Client: The target's only cysteine sits in a nonpolar stretch of helix at the binding site. The protein is UPF0251 protein MSIBF_03645, from unclassified Candidatus Altiarchaeales, and my design is a three-helix minibinder of 92 residues.

Target: MAKGTPHLRRISNIPPSDRFTPAGMSMTGMGTVKLKLEELESMRLVDLAGMTQEAAAREVGVSRRTLWKDLKSARRKVADALCFGKTLEIRGGKYEVGG

Starting binder: GEEAEALLRQIYENHAELQPFFAARFKENPELMKKFLKINEIMEEEEEEEEEEEEEEEDEEEEDEDFKLMKEFSDAFDPLWDELIALIKKLQ

Modelled complex:
């Protein structure tokens, strides 16, 4: 099966911080949420830069559906971490840096 | 990168003020809370399995029940998320 790409996402750069812990809480049994680099980038493009999902998908180099999945997963993960006091760790993903 | 990290930093620096935001909305809408918890369980499992799957979106239009469920959740959740983002930007 010849895939166009293995869904590699172009991201602008790697963030300087990769771990966030709720203030006043230790890393507990509540757990850690892993936010992929492409999930973070989808939030940057749509939520911060105000791009449409279609424009963001073109910037990232994936289909609109793939960008949508990344975005919704990112939002869910951040909300999960906030609601339940989890550590957020930025790790992994299928990406290449295009900066 | 820097902008997205700054957003996450703002969220976590204001955690004590932002966590009640969700708590209040979930208290007013228990069905949304149930969907949120269900989606968290399902999507975490699906994400691990899905990472190994092919992504032939041009070849087929499969009926993806997880996609439908995520869309249903998102329709109810995205307005709250947009409100959260606006709140954070206003605090900047």
């Amino acid at each position: 099966m010849a895939k166009g790409t293995p869904h590699l996402r172009r991201i602008s750069n790697i963030p300087p911080s990769d771990r966030f812990t709720p203030a006043g809480m230790s890393m507990t049994g509540m757990g850690t949420v892993k936010l992929k680099l492409e999930e973070l980038e989808s939030m940057r493009l749509v939520d911060l830069a105000g791009m449409t999902q279609e424009a963001a998908a073109r910037e990232v180099g994936v289909s609109r559906r793939t960008l949508w999945k990344d975005l919704k997963s990112a939002r869910r993960k951040v909300a999960d971490a906030l609601c339940f006091g989890k550590t957020l760790e930025i790790r992994g993903g299928k990406y290449e840096v295009g900066g | 990168g820097e902008e997205a990290e700054a957003l996450l930093r703002q969220i976590y620096e204001n955690h004590a003020e932002l966590q009640p935001f969700f708590a209040a909305r979930f208290k007013e809408n228990p069905e949304l809370m149930k969907k949120f918890l269900k989606i968290n369980e399902i999507m975490e499992e699906e994400e691990e399995e899905e990472e190994e799957e092919e992504e032939e979106e041009e070849d087929e239009e499969e009926e993806d029940e997880d996609f439908k469920l995520m869309k249903e959740f998102s329709d109810a959740f995205d307005p709250l998320w947009d409100e959260l983002i606006a709140l954070i930007k206003k605090l900047q």

Consultant: Every structure and change in binding here is inferred by computation, not observed. Each variant is compared with the working design, meaning the best binder so far.

Client: What happens with arginine in place of Glu5 and phenylalanine in place of Tyr12, in helix 1?

Consultant: The variant ranks about the same. Position 5 trades a hydrogen bond to target Ser17 for a salt bridge with Asp18. Without its hydroxyl, ring 12 loses a hydrogen bond to the target's Lys86 backbone but reaches Ala81 and Leu82, while binder His15 leaves that leucine. Gains and losses may cancel.

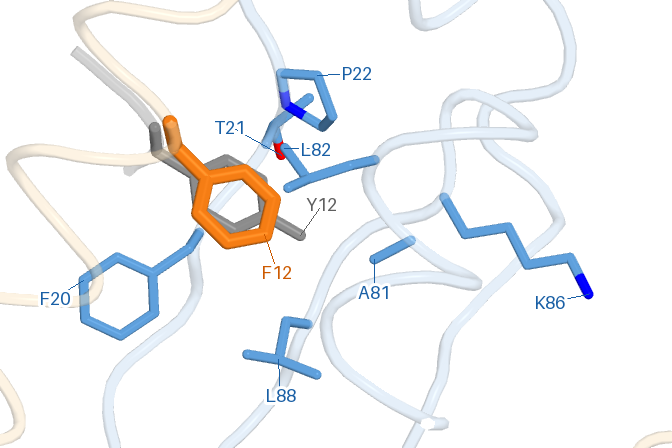
Phenylalanine (orange) in place of Tyr12 (gray), with target residues including Phe20, Leu82 and Lys86 in blue. The close-ups each come from a single predicted structure, whose polar contacts are dashed; the discussion ignores those that don't recur across predictions.

Client: And phenylalanine in place of Tyr12, with aspartate in place of Glu55 and valine in place of Lys71?

Consultant: Computed binding holds steady. Phe12 makes the same trade and adds a backbone hydrogen bond with target Ala23. Position 55, in helix 2, only grazes the target, and either side chain at 71, in helix 3, rests on target Trp68.

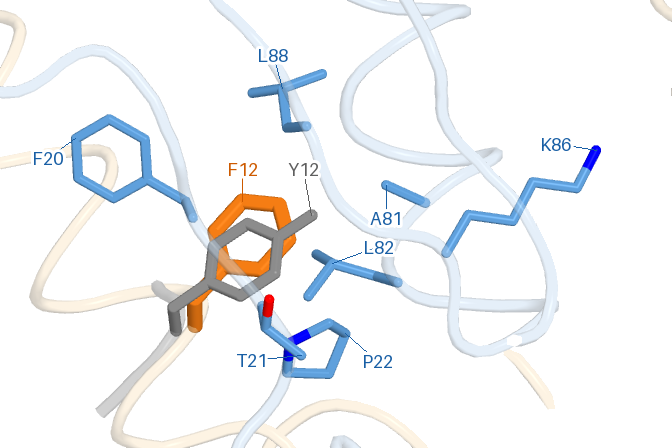
Phenylalanine in place of Tyr12, near target Pro22, Ala81 and Leu88.

Client: What about glycine in place of Ala4, glutamine in place of Arg9 and glutamine in place of Glu47?

Consultant: The ranking hardly moves. Gly4 largely withdraws from target Leu40 and Arg44, and position 9 stays peripheral. In helix 2, Gln47 escapes the like charge of target Glu39, but exchanges salt bridges with Arg76 and Lys77 for a hydrogen bond to Lys77, so it probably sheds attraction along with repulsion.

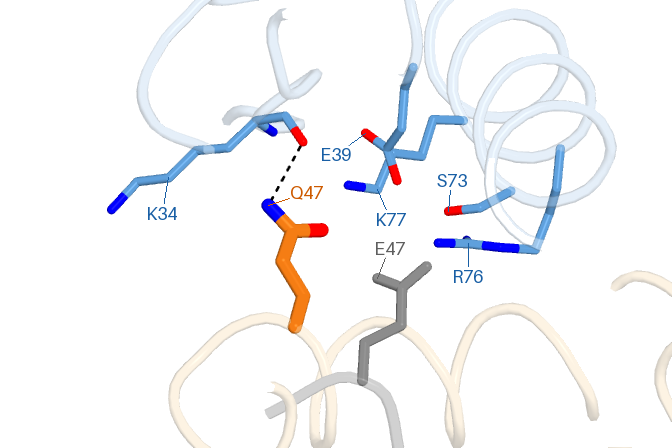
Glutamine in place of Glu47, with target Glu39, Arg76 and Lys77.

Client: Suppose we put tryptophan in place of Gln19 and tyrosine in place of Met43?

Consultant: That ranks about level. Trp19 lies against target Leu82 and Cys83, which glutamine only brushes, and Tyr43 meets target Arg76 as methionine does. Extra contact need not improve a design.

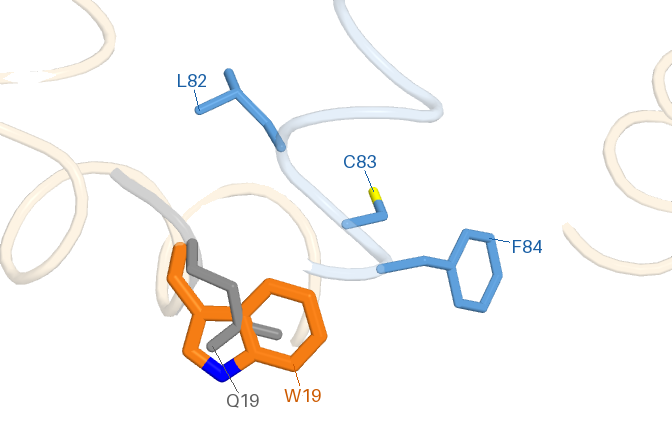
Tryptophan in place of Gln19, beside target Leu82, Cys83 and Phe84.

Client: How about valine in place of Leu7, isoleucine in place of Leu8 and asparagine in place of Glu50?

Consultant: There is little change in computed binding. Val7 still touches target Leu48, while Ile8 keeps target Phe20 and Leu88 and trades Leu40 and Ile90 for Val78. This surface seems to tolerate different aliphatic shapes. Position 50 has no lasting contact either way.

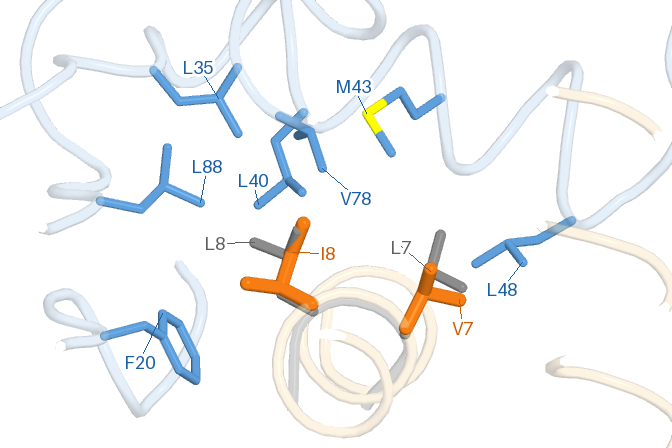
Isoleucine in place of Leu8 and valine in place of Leu7, with target Phe20, Leu48 and Val78.

Client: What if arginine in place of Glu5 and phenylalanine in place of Tyr12 come with glycine in place of His15?

Consultant: This variant ranks higher and becomes the working design. The first two swaps are neutral as a pair, so Gly15 makes the difference in their company. Removing histidine's bulk from target Pro22 and Leu82 may let the neighbouring target loop approach: the backbones of binder Phe12 and Ala16 both hydrogen-bond to its Ala23, and Ala16 touches its Gly24. The Phe12 ring also reaches target Val78.

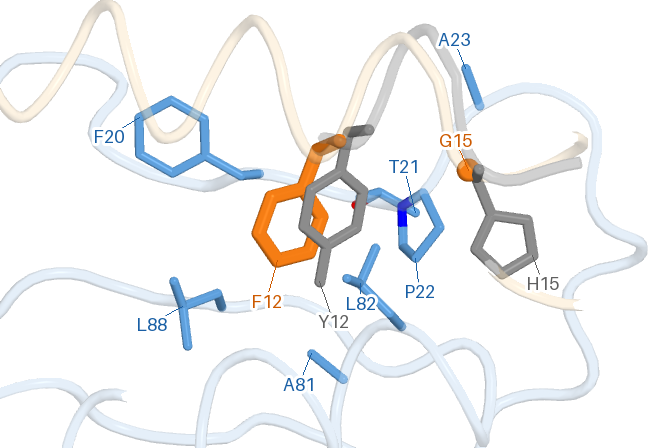
Phenylalanine in place of Tyr12 and glycine in place of His15, with target Pro22, Ala23 and Leu82.

Client: Where do we stand with isoleucine in place of Leu8, alanine in place of Phe12 and phenylalanine in place of Ile39?

Consultant: Computed binding goes down. Ala12 keeps the backbone bond, but of the broad target patch under the ring it touches only Phe20. That is a plausible cause, although Ile8 also loses target Leu88, and Phe39 adds a contact with target Lys72 whose effect is unclear.

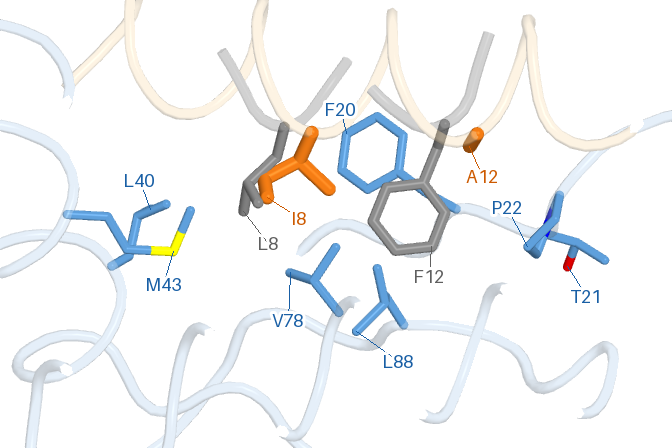
Alanine in place of Phe12 and isoleucine in place of Leu8, with target Phe20, Pro22 and Leu88.

Client: Take lysine in place of Pro20, glutamine in place of Met43 and leucine in place of Glu46.

Consultant: Computed binding goes up, and all three carry forward. The contacts don't explain it: binder positions 20 and 46 have no stable partner on the target, and 43 stays against target Arg76. Replacing proline may steady helix 1 by restoring a backbone hydrogen-bond donor, but that swap isn't isolated.

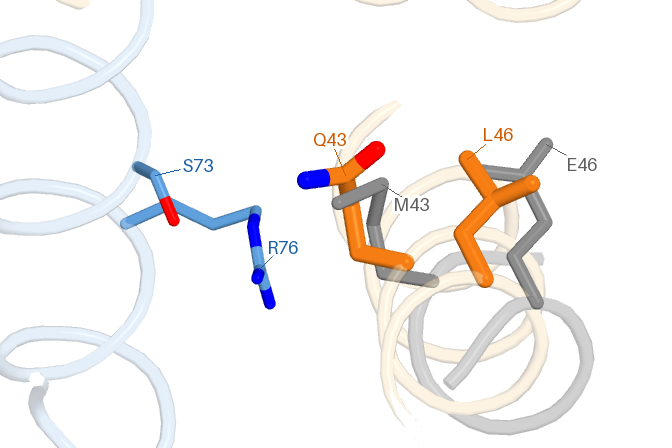
Glutamine in place of Met43 and leucine in place of Glu46, with target Ser73 and Arg76.

Client: What comes of glutamine in place of Leu18, valine in place of Met70 and glutamine in place of Ile85?

Consultant: The variant ranks lower. Gln18 still meets target Leu82, Val70 only skims target Arg76, and Gln85 mostly loses target Asp47. Polar groups at formerly nonpolar positions, or valine's poor fit to helices, could unsettle the binder itself.

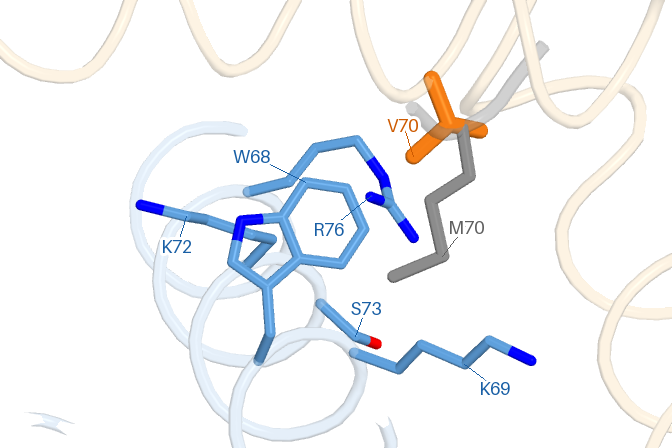
Valine in place of Met70, with target Trp68, Lys72 and Arg76.

Client: In helix 3, what about tyrosine in place of Phe67 and isoleucine in place of Leu69?

Consultant: Its rank is essentially unchanged. Either ring lies against target Arg65 and Trp68, so there appears to be room for the hydroxyl. Neither residue at 69 engages the target consistently.

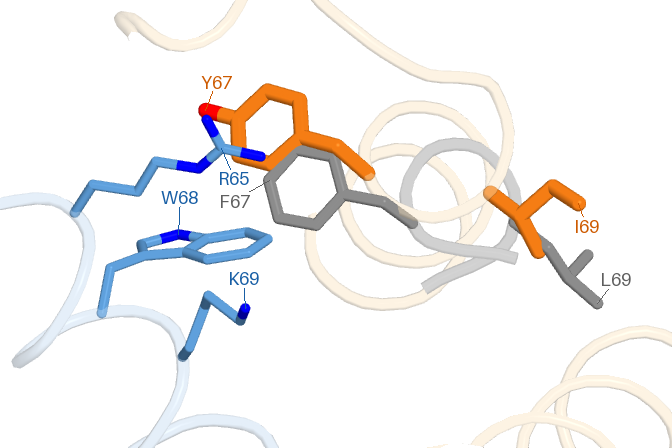
Tyrosine in place of Phe67 and isoleucine in place of Leu69, with target Arg65 and Trp68.

Client: And valine in place of Phe36, tyrosine in place of Trp81 and glutamate in place of Ile85?

Consultant: That ranks far lower. No reliable bound arrangement emerges, so only the old contacts offer clues. Phe36 covers target Ala79, Asp80, Cys83 and Phe84. Trp81 lies across target Met43, Arg75 and Val78 and hydrogen-bonds to Asp47. Shrinking both may remove anchors, while Glu85 could repel that same aspartate.

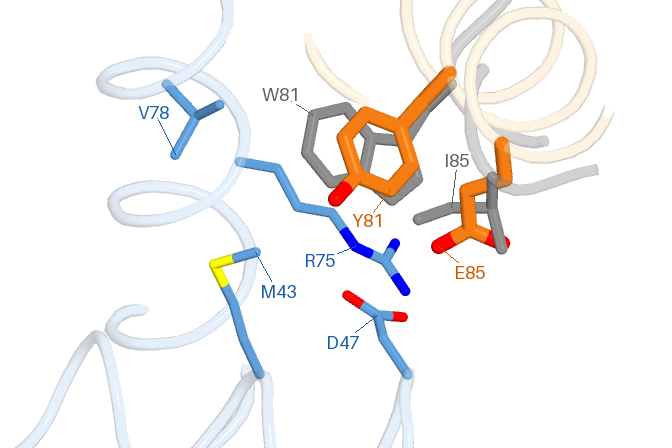
Tyrosine in place of Trp81 and glutamate in place of Ile85, with target Met43, Asp47 and Arg75.

Client: How does the binder fare with tryptophan in place of Arg5 and aspartate in place of Gln19?

Consultant: It ranks lower. Trp5 shifts to target Pro15 and Pro16, giving up Leu40, Ile90 and the Asp18 salt bridge. Asp19 keeps target Met25 but loses Leu82 and Cys83, a patch probably ill suited to a short, charged side chain.

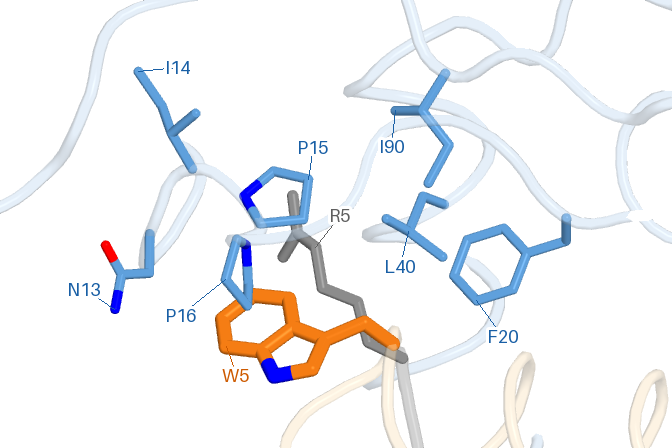
Tryptophan in place of Arg5, with target Pro15, Pro16, Leu40 and Ile90.

Client: What about valine in place of Phe12 and leucine in place of Gln19?

Consultant: Computed binding goes down sharply. Val12 holds the target loop but loses Val78, Ala81, Leu82 and Leu88, apparently lacking the ring's reach. Leu19 also loses target Leu82, so both swaps may contribute.

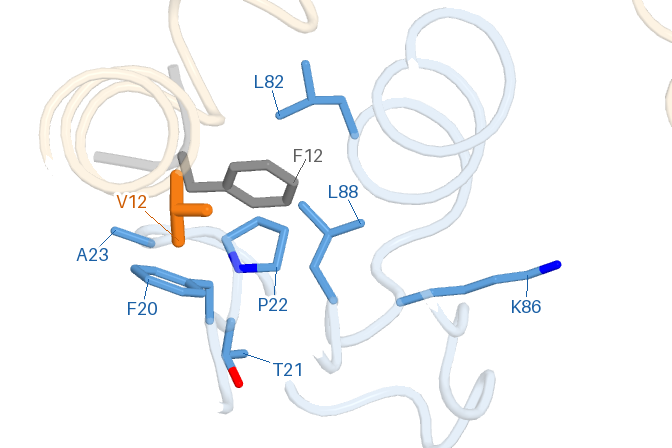
Valine in place of Phe12, with target Phe20, Leu82 and Leu88.

Client: Consider leucine in place of Ala23 and leucine in place of Ile39.

Consultant: The pair ranks higher and joins the working design. From helix 1, Leu23 reaches target Cys83, which alanine does not. In helix 2, Leu39 stays against target Arg76 and adds a backbone hydrogen bond to it. Binder Gln19 also gains hydrogen bonds to the target backbone at Leu82 and Cys83. Either swap might seat the binder more snugly along this helix.

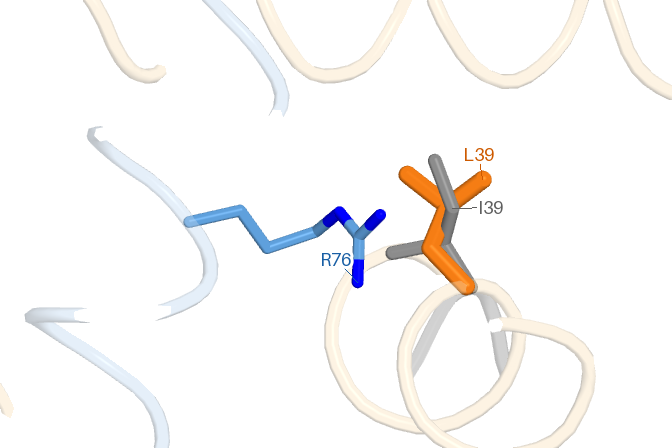
Leucine in place of Ile39, beside target Arg76.

Client: What follows from proline in place of Ala16, tyrosine in place of Phe67 and glutamate in place of Ser74?

Consultant: Computed binding goes down. Proline has no amide hydrogen, and position 16 loses its backbone bond to target Ala23, a likely cost. Tyr67 keeps target Trp68 but leaves Arg65 and Lys69. Glu74 gains a salt bridge with target Lys72 and a hydrogen bond to Trp68, without rescuing the variant.

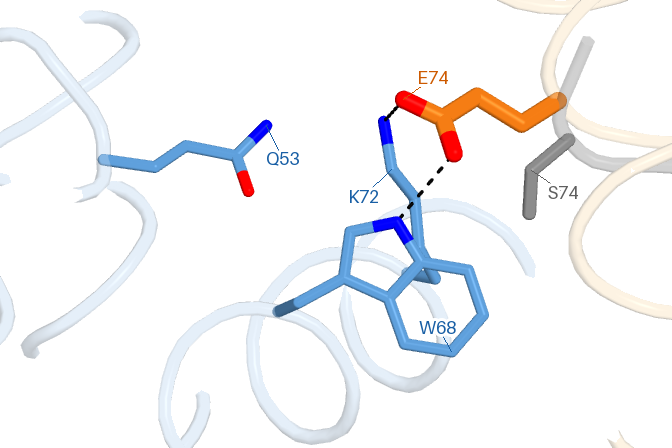
Glutamate in place of Ser74, with target Trp68 and Lys72.

Client: And tyrosine in place of Phe67 and glutamate in place of Ser74, now with isoleucine in place of Phe73?

Consultant: This one ranks much lower. Ile73 loses the ring's contact with target Arg76, and Glu74 touches target Lys72 without a salt bridge, though Tyr67 hydrogen-bonds to target Arg65. Binder Leu23 also slips off target Cys83. Phe73 may brace the wider interface, but Glu74 appears in both lower-ranked variants and could share the blame.

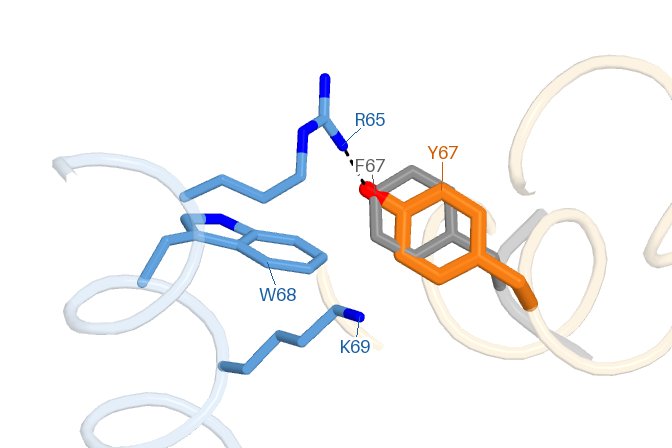
Tyrosine in place of Phe67, with target Arg65, Trp68 and Lys69.

Client: How about valine in place of Ile11, methionine in place of Phe36 and alanine in place of Ile85?

Consultant: Together they rank lower. Val11 loses target Val78, Met36 loses target Cys83, and Ala85 gives up a faint contact with target Asp47. Thinner nonpolar packing is a reasonable explanation, with no single swap singled out.

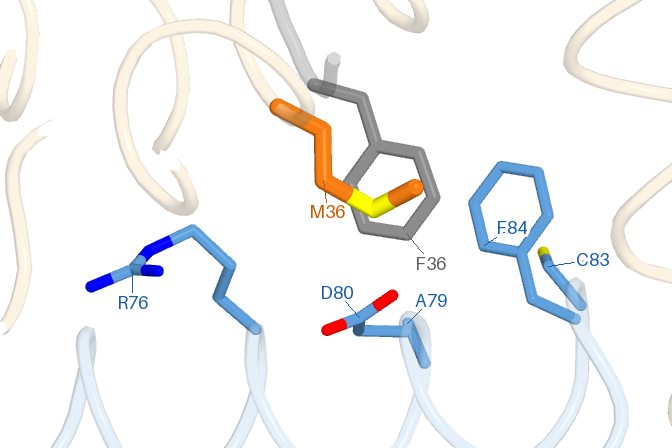
Methionine in place of Phe36, with target Ala79, Asp80 and Cys83.

Client: What of valine in place of Phe12 with aspartate in place of Glu60?

Consultant: Computed binding goes down. Position 60, in a binder loop, has no persistent target contact either way. Val12 again misses target Val78, Ala81, Leu82 and Leu88, which points to the lost ring.

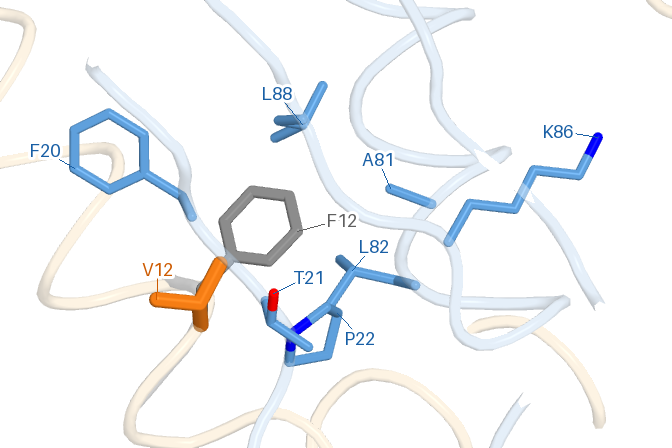
Valine in place of Phe12, with target Ala81, Leu82 and Leu88.

Client: Which design is best overall?

Consultant: The working design carrying Arg5, Phe12, Gly15, Lys20, Leu23, Leu39, Gln43 and Leu46. It ranks far higher than the start, and its interface is predicted with confidence.

Its sequence: GEEARALLRQIFENGAELQKFFLARFKENPELMKKFLKLNEIQEELEEEEEEEEEEEEDEEEEDEDFKLMKEFSDAFDPLWDELIALIKKLQ

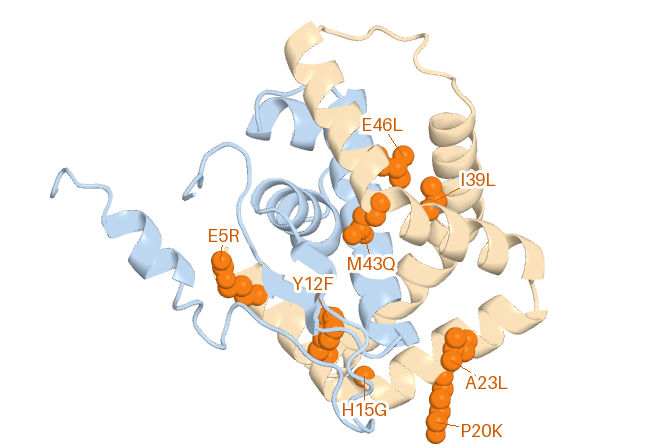
The whole final complex, with the target pale blue, the binder pale orange and side chains changed from the start as orange spheres.

Client: So what does this target want from a binder?

Consultant: The predictions favor broad nonpolar cover over target Phe20, Val78, Leu82, Cys83 and Leu88. On binder helix 1, that means an aromatic ring at 12 and aliphatic side chains at 8 and 11. Glycine at 15 and a free backbone amide at 16 appear to suit the target's Ala23 loop. Arg5 pairs with target Asp18, and Gln19 bonds to the target backbone.

They also favor leucines at binder positions 23 and 39, large aromatics at 36, 73 and 81, and a proline-free helix 1, though this evidence comes from combined swaps. What they discourage is shrinking those rings and, less certainly, putting aspartate at 19, glutamate at 74 or polar residues at 18 and 85. An added salt bridge is no assurance of better computed binding when packing or backbone bonds are lost elsewhere.